Engineer: The target is the RecA/RadA recombinase from Enterobacterales, possibly one domain of it: MAKNFVQDGNTIAITATTDITSGSPVIVGDLVAVAITDIASGRTGDGFVSGVFQLPKLAADVIPAGKKVFIKDDVVQLVATDAVAAGYAWEAAAKDVTVIAVKLNG

The starting nanobody is: EVQLVESGGGLVQPGGSLRLSCAASGFTISSVFTAWYRQAPGKGRELVAGIFMSGRTEYADSVKGRFTISRDNAKNTLYLQMNSLRPEDTAVYYCAAFVYSPDLPGALEEYWGQGTLVTVSS

Modelled complex:
Amino acid sequence: MAKNFVQDGNTIAITATTDITSGSPVIVGDLVAVAITDIASGRTGDGFVSGVFQLPKLAADVIPAGKKVFIKDDVVQLVATDAVAAGYAWEAAAKDVTVIAVKLNG
Amino acid sequence: EVQLVESGGGLVQPGGSLRLSCAASGFTISSVFTAWYRQAPGKGRELVAGIFMSGRTEYADSVKGRFTISRDNAKNTLYLQMNSLRPEDTAVYYCAAFVYSPDLPGALEEYWGQGTLVTVSS
């Protein structure tokens, strides 16, 4: 094991500035995390930064499997503008489908 | 237990207005994605409007500018204000919530109300 190893990098600490619901996406700098538990405002909890998670998506977006996706305002979308890269679509999602599985951060 | 109860449907003339309500219990509506869907006779269920935790909204193209989704967090109630109603808006309207699963981290469980009928007719 390399002497500079810290951890596997599957989770990250989240310090909540507002109440955070378990399972919801949380932006930590340029990373997208998924909160493991509810985290009250002013408290620190943990979030997943790898794995596949179901997240809400814009219904109008047609997303093929493997497509790079972004998060803005807790919702997955195709457009990168003012959004954070969330990872890749684990499955295709058609128009009017409001949920998509996302592989976080690659 | 999660429950969604729609009300406010009825018969209305073209050009009229109607407000639908969806009373939620068993979860906090501002903590999840909630939406209105509709199903016209012989057709599939389609998204009408949704509101995300952040308050960001989305609408089907067919209703943009005419319908407004909103919520009252104190009453735990979702609303759909429908203006300039047309005969093609005739459908059963359903409230839906997509609640994060307590049993499967990273999964969403969907819940539906029983629906409220809106008929737009002279």

Analyst: All structures and binding effects discussed here are computed predictions, not laboratory measurements.

Engineer: Numbering each chain sequentially, what does F52Y/R56A/F98W do to the binder?

Analyst: F52 rests on target P56, L58 and V75, and F98 on target V99. R56 touches target L58, D73 and V75 and hydrogen-bonds to Q77 and the K72 backbone. Predicted binding is sharply reduced. No reliable pose emerges; losing arginine's bonds may contribute, but the changes are not separated.

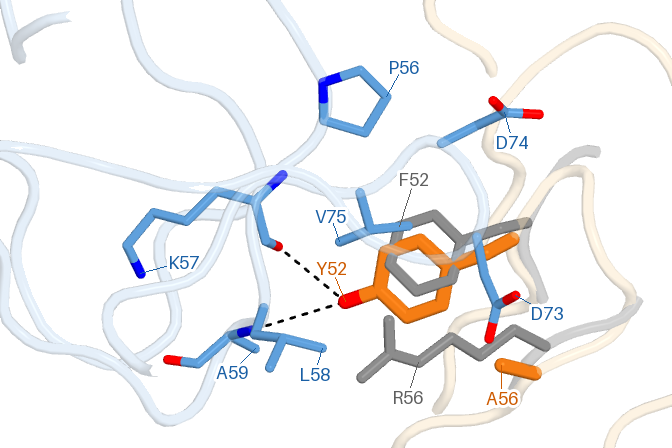
F52Y and R56A near target P56, L58, D73 and V75, with old side chains gray, new ones orange and target residues blue. Only one of the repeated predictions is pictured each time, with dashes for its possible hydrogen bonds; only those that persist from model to model count as bonds in the text.

Engineer: Binder Y100, in CDR3, lies against target G23 and S24. What about Y100T?

Analyst: It is expected to hurt badly, leaving the binder without a dependable placement. Threonine is probably too short to cover that surface.

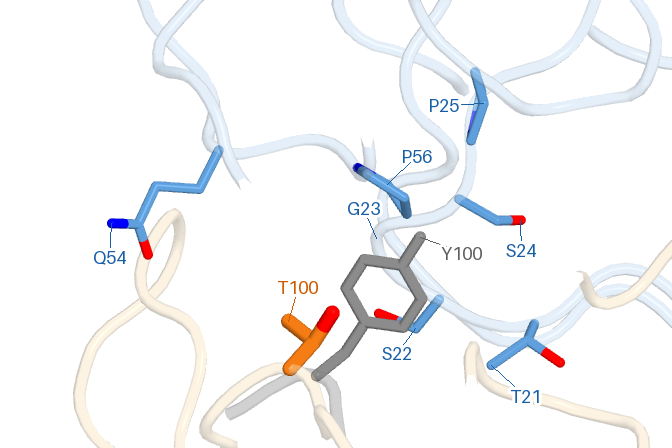
Y100T laid onto the parent's pose, beside target G23 and S24.

Engineer: And M53H/Y100L/G106Y? Besides Y100's contacts, M53 touches target S24 and D74, and G106 shares a backbone hydrogen bond with target Q54.

Analyst: A large predicted loss, with the pose uncertain. Removing the ring or crowding the glycine site could each be responsible, as could the histidine.

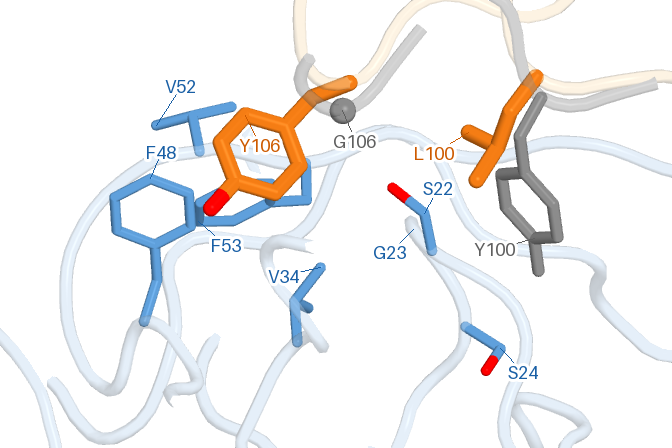
Y100L and G106Y on the parent's pose, near target G23, S24 and F53.

Engineer: How does Y100F fare against target G23 and S24?

Analyst: It is predicted to improve binding and becomes the parent sequence. Phenylalanine keeps both contacts, and binder E58 gains a hydrogen bond to the target's A60 backbone. The ring seems to be what matters, and dropping the hydroxyl may make it easier to bury.

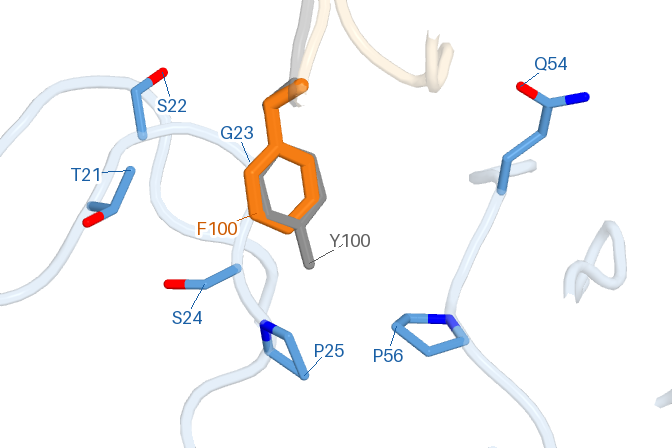
Y100F beside target G23, S24 and P56.

Engineer: Binder L108, in CDR3, contacts target Q54, L55 and V99, and its backbone hydrogen-bonds to Q54. What does L108I do?

Analyst: It outperforms the parent sequence in silico and is carried forward. Those contacts persist, binder L47's backbone gains a hydrogen bond to target D96, and binder F100 replaces F33 against target P56. Isoleucine's different branching may subtly reseat the binder.

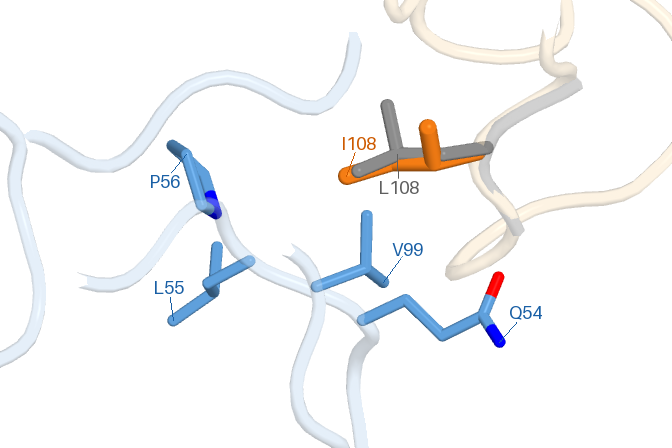
L108I among target Q54, L55 and V99.

Engineer: In CDR2, R56 now lies along target L58 and D73, still bonding to K72 and Q77. What about R56L?

Analyst: It is predicted to impair binding severely. Leucine only grazes target L58, D73 and V75. Binder framework residues Y37 and L47 lose their bonds to target D96, and L47 leaves target A59. Arginine's reach and polar tip probably anchor this region.

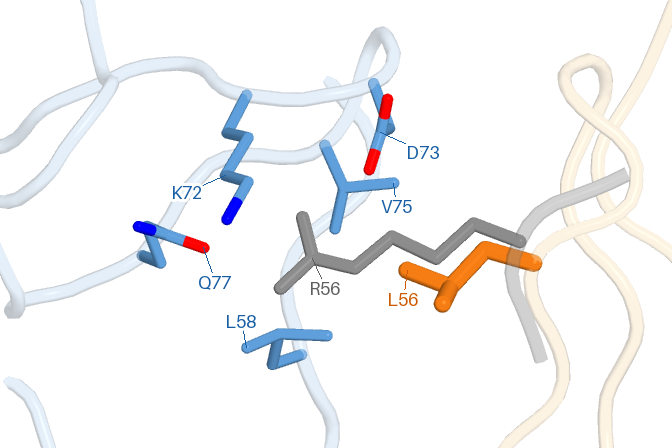
R56L near target L58, K72, D73 and Q77.

Engineer: And G106L, where the binder's backbone pairs with that of target Q54?

Analyst: Predicted binding falls steeply, with no trustworthy pose. That close approach may require glycine's small size or flexibility.

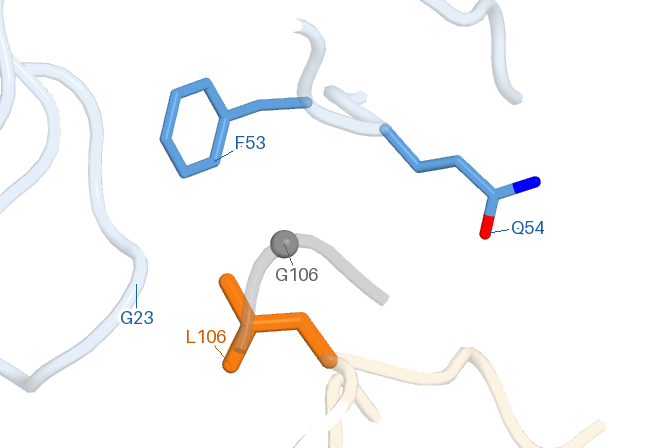
G106L beside target G23, F53 and Q54.

Engineer: Binder E58, in CDR2, touches target L58 and A59 and hydrogen-bonds to the A59 and A60 backbone. What happens with E58K?

Analyst: It underperforms badly in silico, and the complex is unresolved. Glutamate can accept hydrogen bonds from backbone amides while lysine cannot, which likely matters here.

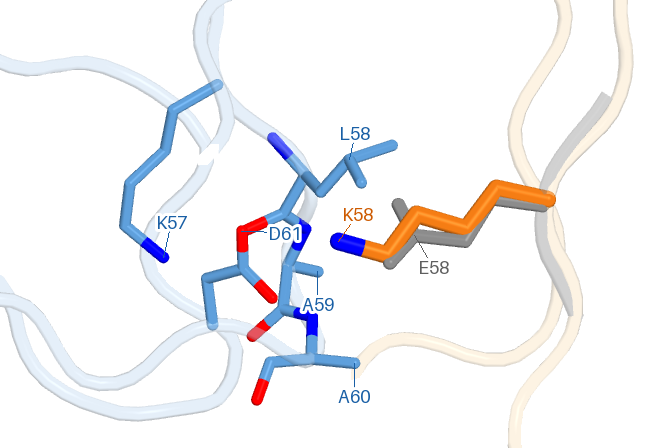
E58K on the parent's pose, beside target L58, A59 and A60.

Engineer: What about F52Y/M53S/E109Y? F52 covers target P56, L58 and V75, M53 meets target S24 and D74, and E109 has no consistent partner.

Analyst: The combination is expected to hurt greatly. Without a credible pose the cause is unclear, though serine offers less packing surface than methionine.

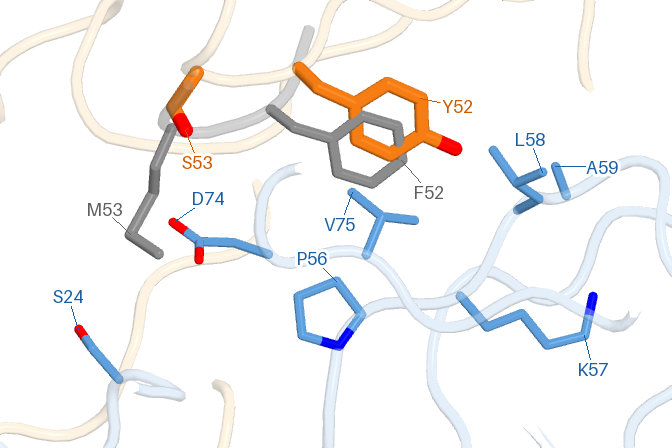
F52Y and M53S near target S24, P56, L58 and D74.

Engineer: How does I108N do, where isoleucine sits against target Q54, L55 and V99?

Analyst: Predicted binding is much reduced, and no settled arrangement appears. Polar asparagine presumably suits this largely hydrophobic patch less than leucine or isoleucine does.

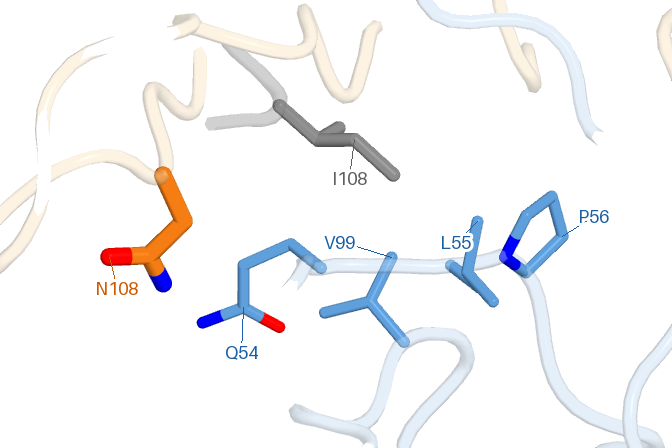
I108N among target Q54, L55 and V99.

Engineer: And S31T/F52Y/R56L? S31, in CDR1, brushes target T21, F52 covers target P56, L58 and V75, and R56 bonds to target K72 and Q77.

Analyst: The predicted loss is large. T31 remains peripheral, while Y52 keeps its packing and adds hydrogen bonds to the target's K57 and A59 backbone. Binder L56 only skims the target, M53 leaves target S24, and L47 trades its target A59 contact and D96 bond for packing against D96. R56L alone causes a similar loss, so tyrosine cannot be blamed on this evidence.

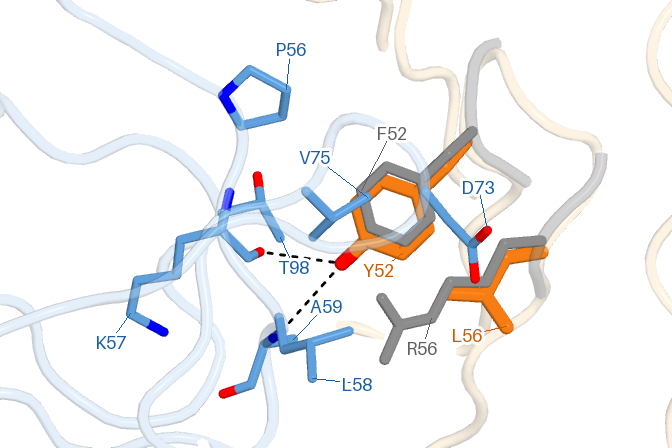
F52Y and R56L near target K57, L58, A59 and V75.

Engineer: What does E58L do, given glutamate's bonds to the target's A59 and A60 backbone?

Analyst: It is predicted to impair binding heavily, and the binder cannot be placed reliably. Like lysine, leucine has no side-chain acceptor, supporting the inference that those bonds matter.

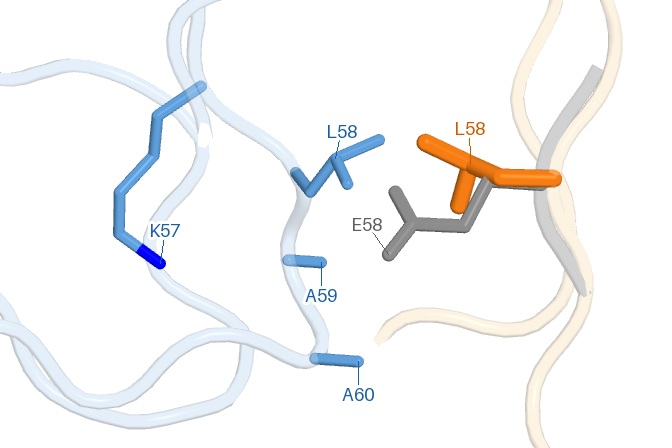
E58L on the parent's pose, near target A59 and A60.

Engineer: What about S31T/P102R/A107K? S31 brushes target T21; in CDR3, P102 has no steady partner and A107 grazes target Q54.

Analyst: Predicted binding is improved, and all three enter the parent sequence. R102 forms a salt bridge with target D38, while T31 and K107 stay marginal. That charge pair is a plausible explanation, though no variant isolates it.

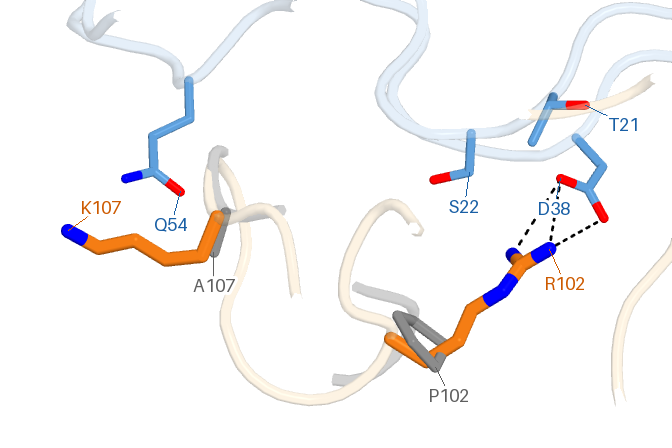
P102R and A107K near target D38 and Q54.

Engineer: On this parent sequence, how does R56L fare? Arginine still touches target L58 and D73 and bonds to K72 and Q77.

Analyst: It again brings a large predicted loss. Leucine contacts only target D73, and the recent changes apparently cannot offset the missing hydrogen bonds.

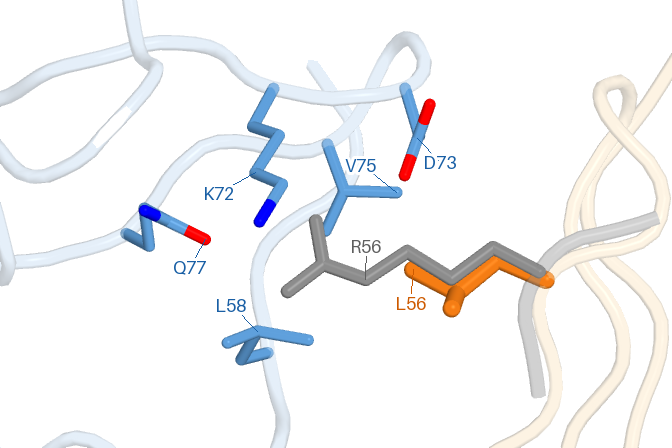
R56L beside target K72, D73 and Q77.

Engineer: Binder S54, in CDR2, touches target D73 and hydrogen-bonds to its backbone. What about S54K?

Analyst: Predicted binding is essentially unchanged, so serine stays. Lysine lies against target D73 and D74, forming a salt bridge with D74, and binder F52 picks up target K57. These gains may merely balance the lost backbone bond.

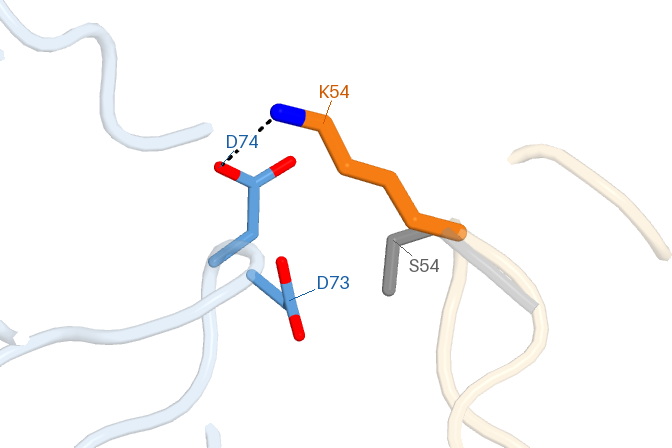
S54K beside target D73 and D74.

Engineer: And E58D/F100L/K107R? E58 bonds to target A59 and A60, F100 covers target G23, S24 and P56, and K107 grazes target Q54.

Analyst: This variant underperforms by a wide margin in silico. Aspartate keeps only the A59 bond, leucine touches only G23, and R107 stays marginal. Binder M53 loses target D74, and R102 loses its salt bridge. Shorter reach at binder positions 58 and 100 may be responsible, but their shares are unknown.

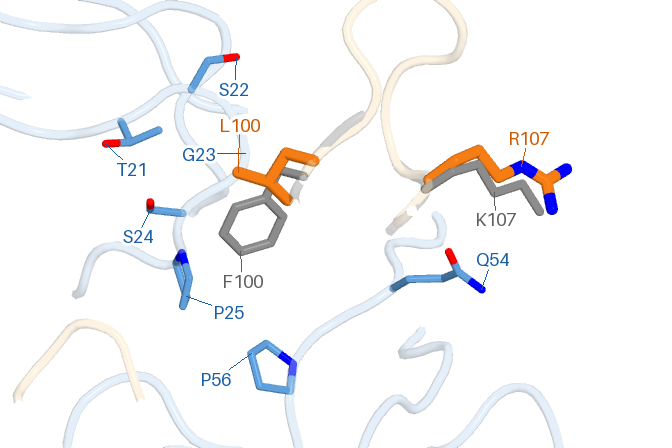
F100L and K107R near target G23, S24, Q54 and P56.

Engineer: Which design comes out best overall?

Analyst: S31T/Y100F/P102R/A107K/L108I, a large predicted gain over the start: EVQLVESGGGLVQPGGSLRLSCAASGFTISTVFTAWYRQAPGKGRELVAGIFMSGRTEYADSVKGRFTISRDNAKNTLYLQMNSLRPEDTAVYYCAAFVFSRDLPGKIEEYWGQGTLVTVSS

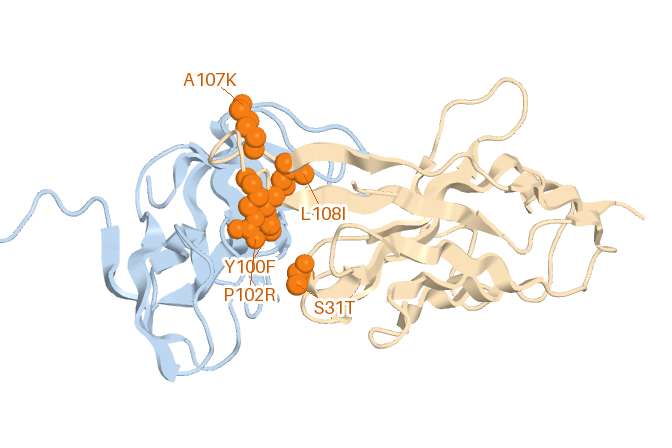
The whole final complex, with the target pale blue, the binder pale orange and side chains that differ from the start as orange spheres.

Engineer: What does this target want from a binder?

Analyst: In CDR3, the predictions favor phenylalanine at 100 over target G23, S24 and P56, glycine at 106 against target Q54, and hydrophobic isoleucine at 108 against target L55 and V99. Arginine at 102 may help by pairing with target D38. In CDR2, they favor long hydrogen-bonding side chains: R56 for target K72 and Q77, and E58 for the target's A59 and A60 backbone. Binder F52 and M53 supply packing, though neither is changed alone, and position 54 tolerates serine or lysine.

The predictions argue against removing the ring at 100, adding bulk at 106, making 108 polar, or giving up the hydrogen bonds at 56 and 58.